Swapping residues in a nanobody aimed at a plasmid stabilization protein

The target is a plasmid stabilization system protein from Campylobacterota, or possibly one domain of it: MVYNIQYDPKALKQLKKLDKSIALLILDGIEEFASNPVLTKIKKLKTPFDGAYRLRICDYRVVFYQEDNLMLISKIAHRKDVYI

The starting binder is a nanobody: QVQLVESGGGLVQAGGSLRLSCAASGFTINNSGSRWYRQAPGKEREWVAAIYDSVGLTYYADSVKGRFTISRDNAKNTVYLQMNSLKPEDTAVYYCNVKAARRGRGLEDYWGQGTQVTVSA

The two are predicted to dock like this:
């Protein structure tokens, strides 16, 4: 199944602040997952982030919500900052 | 069956312009990242520009920012690189790279054969 990807304004802001090489890596990783979802690459998050998933791309984490075939990217952060 | 073909390269004087095209056949380039790379003789291939339609962003190497513009025409299944204010150091073979989904297989990398750009002083 192929997800349609949307980015909320917070995630877009975070992405724009990243170094270009890292931003490209993260964008490629998100598009790869959306085209071929591999469950071992994600983790279902618990309270207070109920309904969200975390995708790991190198040292970065992508938090997203999924409904039907929509993948809504809500947060992009370095693994040490993901609890911000 | 699946191909990317670059065109639009050539010889141009410094300060001139060229527009490179990268036409895809056998697959559709929608919703995946497209990139331009270049390789000068004796140097490693370097990234030049990228376009990601899913997020509406474009990215450029510092050496070309403000001079080059990457764009995409989904109706023509083609990626473009508009190169303005060309310099001798832009001389290279330019390669198009597109990642595209195949049903049930994820994204695959496709590369063109390259097109030569030569900028004379």
């Amino acid at each position: 199944m192929v997800y349609n990807i949307q980015y909320d304004p917070k995630a877009l802001k975070q992405l724009k602040k990243l170094d270009k090489s890292i931003a490209l890596l993260i964008l490629d990783g998100i598009e790869e997952f959306a085209s071929n979802p591999v469950l071992t690459k994600i983790k279902k998050l618990k309270t207070p982030f109920d309904g969200a998933y975390r995708l790991r791309i190198c040292d970065y984490r992508v938090v997203f919500y999924q409904e039907d075939n929509l993948m809504l990217i809500s947060k992009i952060a370095h693994r040490k900052d993901v609890y911000i | 069956q699946v191909q990317l073909v670059e065109s639009g390269g050539g010889l141009v004087q410094a300060g001139g312009s060229l527009r490179l095209s990268c036409a895809a056949s056998g697959f559709t380039i929608n919703n995946s990242g497209s990139r331009w790379y270049r390789q000068a003789p004796g140097k490693e291939r370097e990234w030049v520009a990228a376009i990601y339609d899913s997020v509406g962003l474009t990215y450029y190497a510092d050496s070309v920012k403000g001079r080059f513009t990457i764009s995409r025409d989904n109706a023509k299944n083609t990626v473009y690189l508009q190169m303005n204010s060309l310099k001798p150091e832009d001389t290279a073979v330019y390669y198009c790279n597109v990642k595209a989904a195949r049903r049930g297989r994820g994204l695959e990398d496709y590369w063109g054969q390259g097109t030569q750009v030569t900028v004379s002083a």

The site is mostly helical. Target Leu24 and Leu27 offer a greasy surface, with Lys20 toward one end and the acidic Asp28, Glu31 and Glu32 toward the other. Target Tyr7, Leu12, Leu15 and Lys16 lie alongside. The nanobody meets this site with its framework and its three binding loops, CDR1 to CDR3. Numbering runs sequentially along each chain and follows no antibody scheme.

Every structure and binding outcome here is computed, not measured. Each variant is compared with the parent sequence, the best design up to that point.

Problem: Is predicted binding stronger or weaker after swapping binder arginine 35 to proline?

Solution: Much weaker. Arg35 in CDR1 forms a salt bridge with target Asp28, and with proline the nanobody has no reliable placement. Proline lacks both the charge and a backbone NH, so either loss could be responsible.

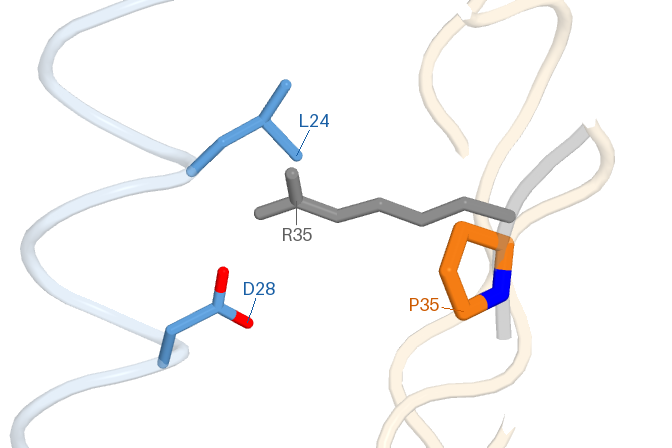
Arginine 35 to proline, with the old side chain gray, the new one orange, and target Leu24 and Asp28 blue. Dashes in these pictures mark polar contacts in a single prediction; the text counts only contacts that most of the models share.

Problem: Would swapping binder valine 55 to tyrosine give a better binder?

Solution: No, a worse one is predicted. Val55 in CDR2 rests against target Tyr7 and Leu27, whereas tyrosine meets Leu12. Neighboring contacts also go, including binder Ser54's hydrogen bond to target Glu31, which suggests that the ring displaces the loop.

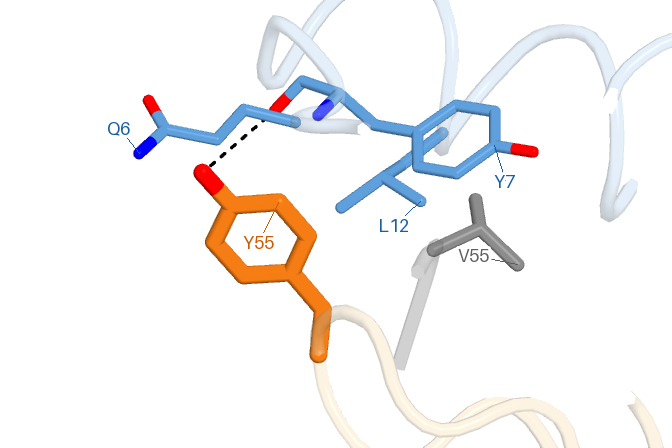
Valine 55 to tyrosine near target Tyr7 and Leu12, with the old binder laid onto the new pose.

Problem: Does the nanobody bind more tightly or more loosely after swapping its leucine 107 to phenylalanine?

Solution: More loosely, in the model. Leu107 in CDR3 lies against target Glu31, Glu32 and Ser35, and its backbone hydrogen bonds to Glu32. Phenylalanine loses that bond and the Glu31 contact, perhaps because its rigid ring shifts the backbone.

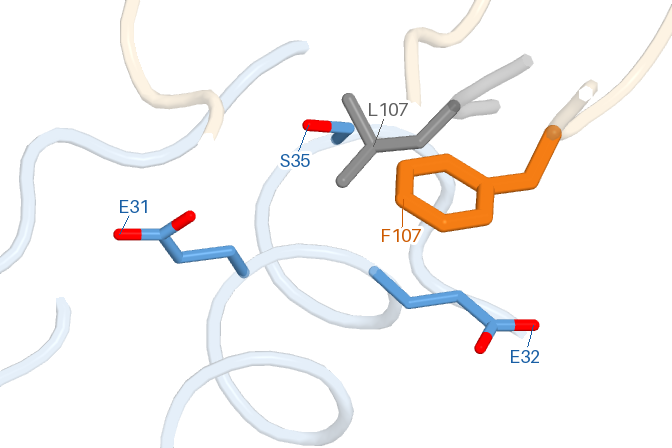
Leucine 107 to phenylalanine beside target Glu31, Glu32 and Ser35.

Problem: How does swapping binder tyrosine 52 to proline affect the predicted favorability of binding?

Solution: It drops sharply. Tyr52 in CDR2 spans target Leu24, Leu27, Asp28 and Glu31 and hydrogen bonds to Asp28, so it serves both greasy and acidic surfaces. Proline has no aromatic ring or hydroxyl, and no convincing complex emerges.

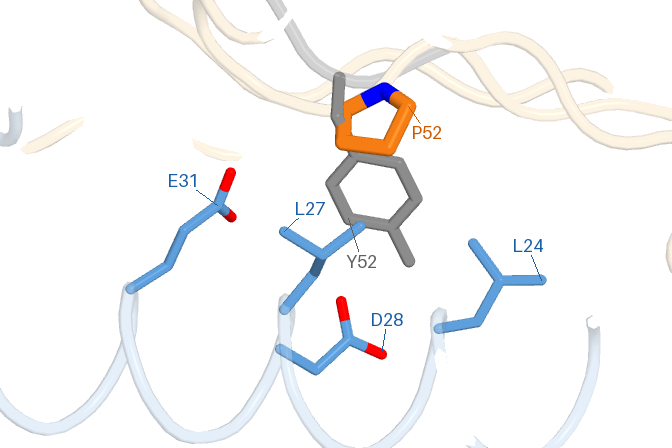
Tyrosine 52 to proline beside target Leu24, Leu27, Asp28 and Glu31.

Problem: Is predicted binding preserved, improved or reduced by swapping binder tyrosine 59 to arginine?

Solution: Greatly reduced. Tyr59 in CDR2 covers target Lys20, Ala23, Leu24 and Leu27. Arginine leaves the binding mode uncertain, plausibly because a flexible cation is ill suited to a nonpolar patch beside a lysine.

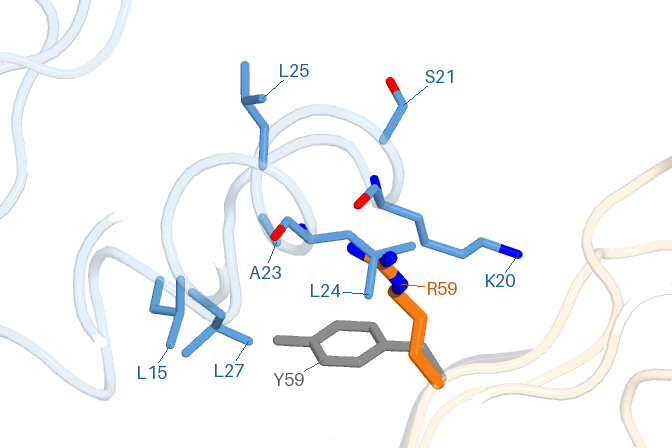
Tyrosine 59 to arginine, laid onto the earlier pose, near target Lys20, Ala23, Leu24 and Leu27.

Problem: Which word fits predicted binding after swapping binder serine 54 to lysine, stronger or weaker?

Solution: Weaker. This CDR2 position trades its hydrogen bond to target Glu31 for one to the backbone of Ile5, and binder Val55 loses touch with target Leu27. Despite the nearby acid, lysine gains no salt bridge.

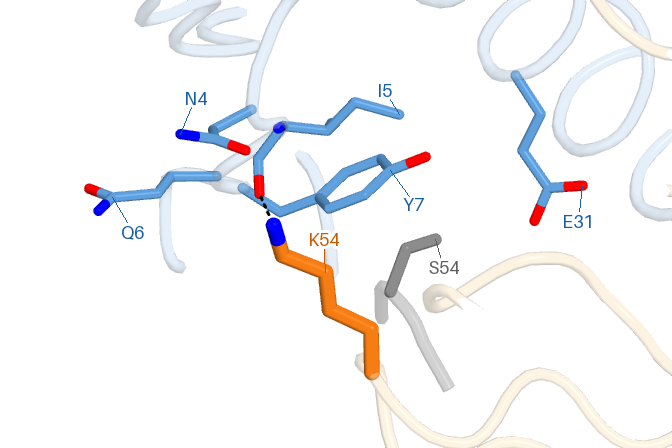
Serine 54 to lysine near target Ile5, Tyr7 and Glu31.

Problem: Would swapping binder valine 55 to alanine improve on the parent sequence?

Solution: Yes, a better binder is predicted, and Ala55 joins the parent sequence. Alanine keeps the contact with target Tyr7 and gives up Leu27. A lost contact does not explain a gain, though a smaller side chain may let the loop settle more comfortably.

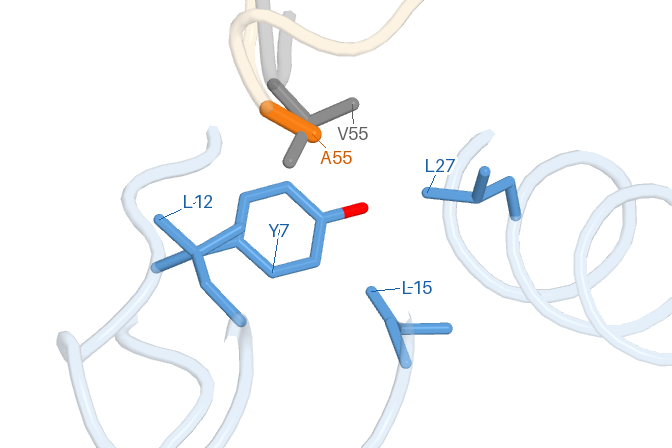
Valine 55 to alanine among target Tyr7, Leu12, Leu15 and Leu27.

Problem: Does swapping binder glycine 33 to leucine tighten or loosen the modelled grip?

Solution: It loosens it greatly. The backbone of Gly33 in CDR1 hydrogen bonds to target Glu31. Leucine merely leans on that glutamate, and binder Tyr52 loses contact with it. The close approach probably leaves little room for a side chain.

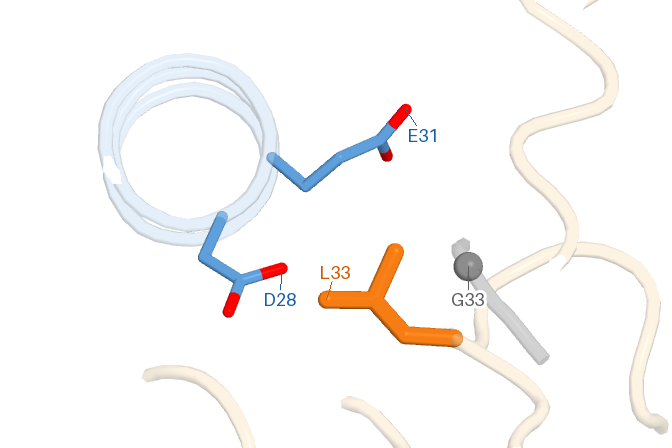
Glycine 33 to leucine beside target Asp28 and Glu31.

Problem: What happens to the computed favorability of binding on swapping binder leucine 57 to phenylalanine?

Solution: It falls steeply. In the current parent sequence, Leu57 in CDR2 touches target Leu15 and Lys16. Phenylalanine keeps both and adds Leu12, so the contacts do not account for the decline.

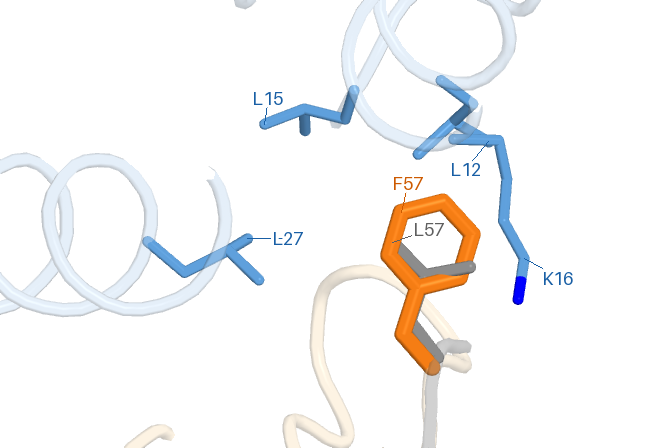
Leucine 57 to phenylalanine near target Leu12, Leu15 and Lys16.

Problem: Does swapping binder alanine 55 to leucine preserve, improve or reduce predicted binding?

Solution: It reduces it greatly. Leucine still meets target Tyr7, but binder Tyr52 loses its packing against target Asp28, and binder Leu57 leaves target Leu15. Binder Lys99 gains contact with target Asp28, apparently too little to compensate. As with tyrosine here, bulk seems to unsettle the neighbors.

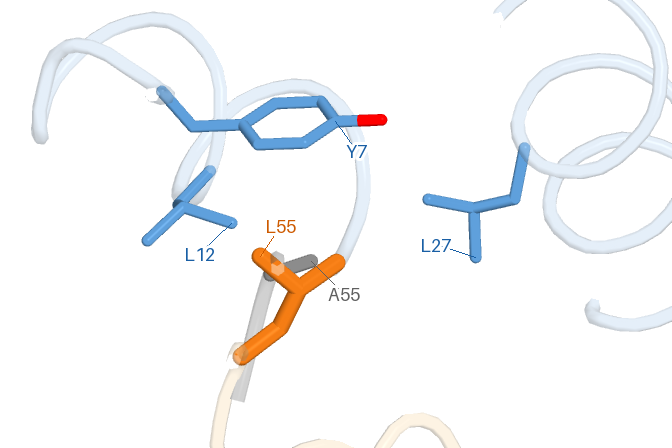
Alanine 55 to leucine near target Tyr7, Leu12 and Leu27.

Problem: Is binding expected to be stronger or weaker after swapping binder arginine 105 to leucine?

Solution: Neither; it is about equal, and the parent sequence keeps arginine. Arg105 in CDR3 only grazes target Asn36, and leucine just brushes Glu32 and Asn36. Neither side chain appears to contribute much.

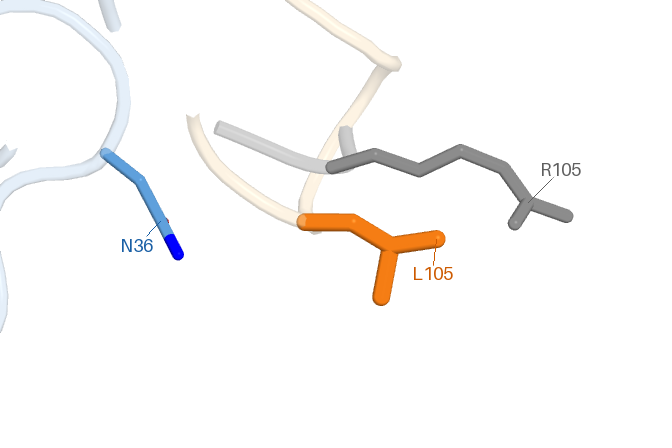
Arginine 105 to leucine near target Asn36.

Problem: Would swapping binder asparagine 31 to tyrosine yield a better binder?

Solution: No, an equivalent one is predicted, so Asn31 stays. This CDR1 position exchanges a hydrogen bond to target Asn4 for packing against Met1. The two contacts may be worth about the same, or both may matter little.

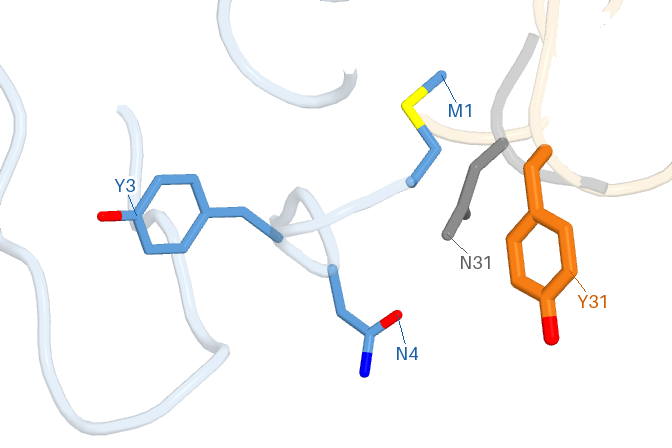
Asparagine 31 to tyrosine near target Met1, Tyr3 and Asn4.

Problem: Is predicted binding tighter or looser after swapping binder leucine 57 to aspartate?

Solution: Far looser. Aspartate gains a salt bridge with target Lys16 but abandons Leu15. Target Lys20 also loses its contact with binder Tyr59 and ends up near the like charge of binder Lys65. Taken with the phenylalanine result, this suggests that both leucine's shape and its greasiness matter.

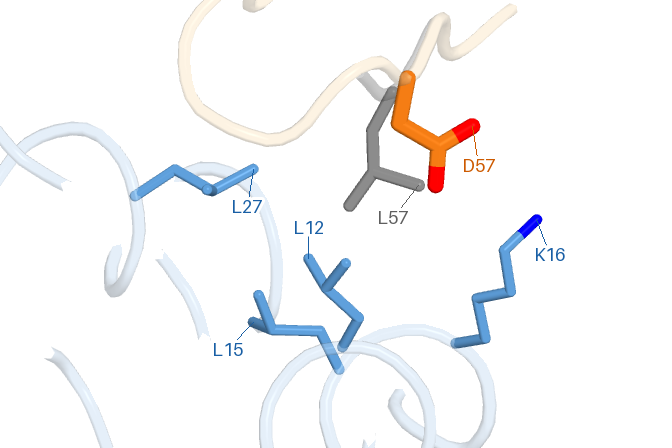
Leucine 57 to aspartate near target Leu12, Leu15 and Lys16.

Problem: How does the predicted favorability of binding respond to swapping binder tyrosine 59 to aspartate?

Solution: It goes far down. The ring that covers target Lys20, Ala23, Leu24 and Leu27 is gone, and the nanobody cannot be placed with confidence. Both charges fare badly here, which points to a need for nonpolar coverage.

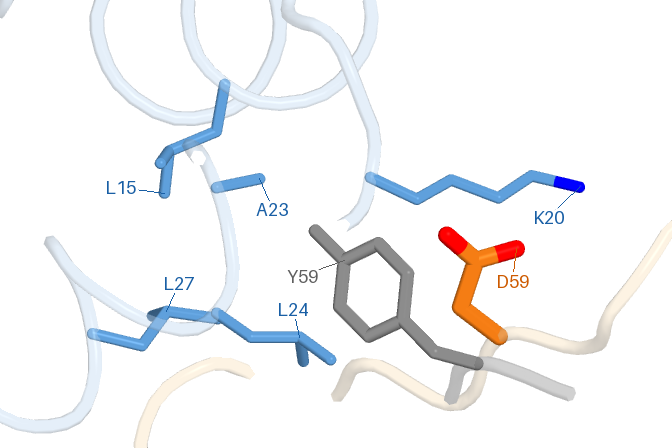
Tyrosine 59 to aspartate near target Lys20, Ala23, Leu24 and Leu27.

Problem: Is modelled binding preserved, improved or reduced after swapping binder serine 54 to phenylalanine?

Solution: Heavily reduced. In this parent sequence Ser54 only skims target Ile5, Tyr7 and Glu31, and phenylalanine hardly reaches Tyr7. The losses come elsewhere: binder Tyr52 stops packing against target Asp28, and binder Leu107 loses its contact with target Glu31 and its backbone bond to Glu32. The ring probably shifts the whole nanobody.

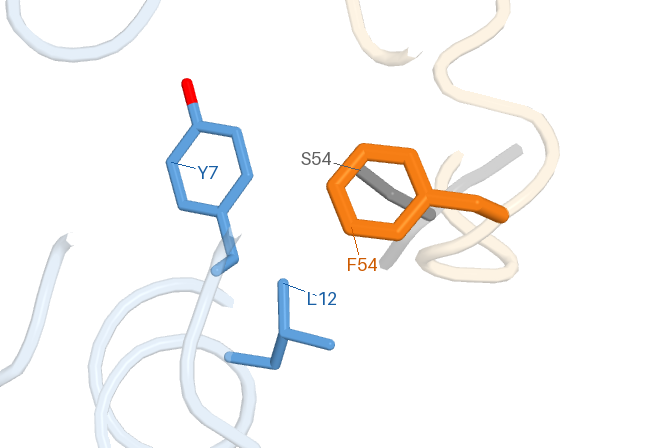
Serine 54 to phenylalanine near target Tyr7 and Leu12, with the old binder laid onto the new pose.

Problem: Would swapping binder tyrosine 52 to glycine make a better binder?

Solution: No, the prediction is far worse. Glycine removes the side chain that spans target Leu24, Leu27, Asp28 and Glu31, and no dependable arrangement remains. Extra loop flexibility may add to the cost.

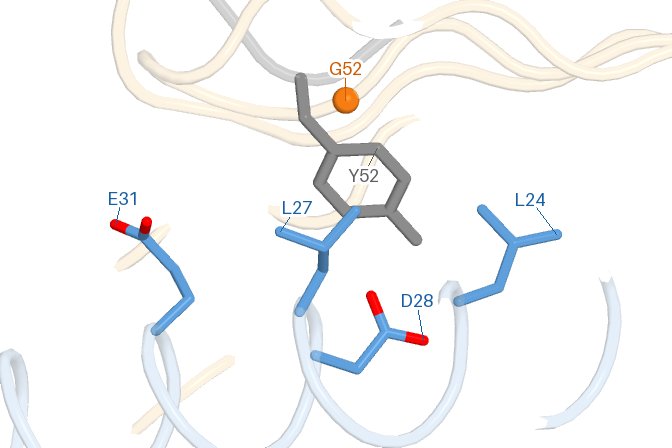
Tyrosine 52 to glycine beside target Leu24, Leu27, Asp28 and Glu31.

Problem: Does the nanobody hold on more tightly or more loosely after swapping its tyrosine 52 to threonine?

Solution: Much more loosely, by prediction, and its position on the target is unresolved. Threonine has a hydroxyl but is probably too short to reach target Asp28 or cover the leucines. Like proline and glycine, it lacks tyrosine's broad ring.

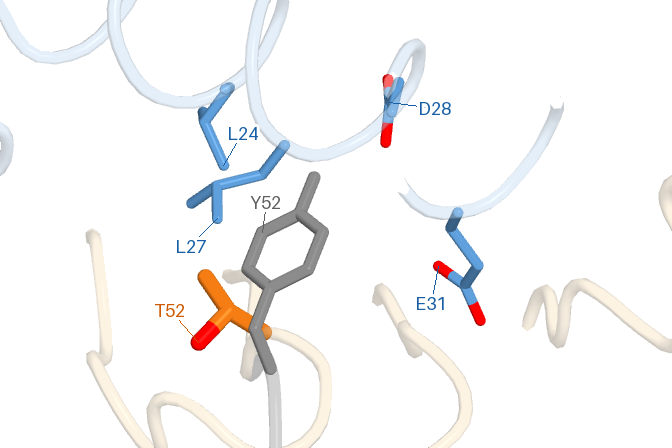
Tyrosine 52 to threonine beside target Leu24, Leu27, Asp28 and Glu31.

Problem: How is the computed favorability of binding affected by swapping binder arginine 35 to lysine?

Solution: It goes up, and Lys35 joins the parent sequence. Both residues form a salt bridge with target Asp28, so that contact alone does not explain the gain. Lysine keeps the charge that proline removes, and its smaller tip may fit more easily.

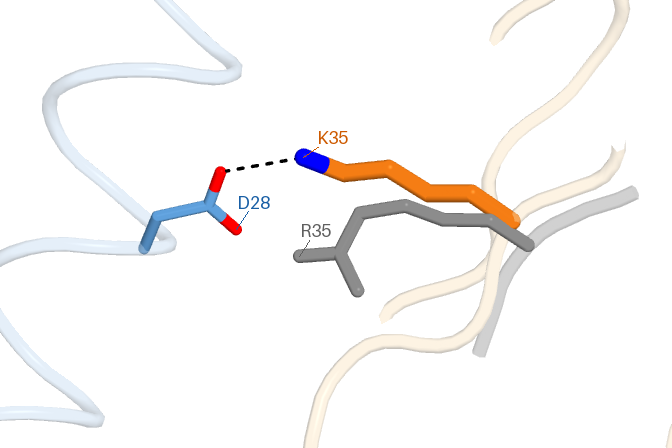
Arginine 35 to lysine beside target Asp28.

The best design combines valine 55 to alanine with arginine 35 to lysine, and is predicted to bind far better than the starting nanobody: QVQLVESGGGLVQAGGSLRLSCAASGFTINNSGSKWYRQAPGKEREWVAAIYDSAGLTYYADSVKGRFTISRDNAKNTVYLQMNSLKPEDTAVYYCNVKAARRGRGLEDYWGQGTQVTVSA

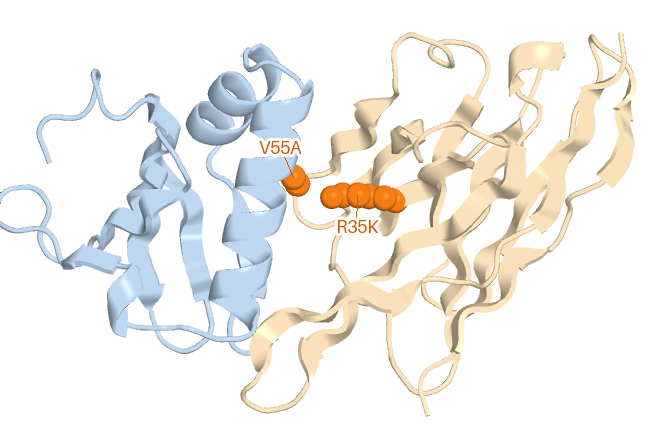
The final complex, with the target pale blue, the binder pale orange, and the changed side chains, Lys35 and Ala55, as orange spheres.

The predictions favor a binder built around Tyr52 and Tyr59, whose rings cover target Leu24 and Leu27. They also favor a positive charge at binder position 35 facing target Asp28, with lysine ahead of arginine. Leucine is the best residue tried at binder positions 57 and 107, while small residues do best at 33, 54 and 55: glycine, serine and alanine, respectively. Framework residues Trp47, Tyr60 and Asp62 engage target Lys20, though no variant tests them, and binder positions 31 and 105 each tolerate the one swap tried.

The changes to avoid, by these predictions, are removing either central tyrosine, putting proline at binder position 35, and adding bulk at 33, 54 or 55. The same goes for phenylalanine at 57 or 107 and aspartate at 57, even when the new side chain picks up a contact of its own.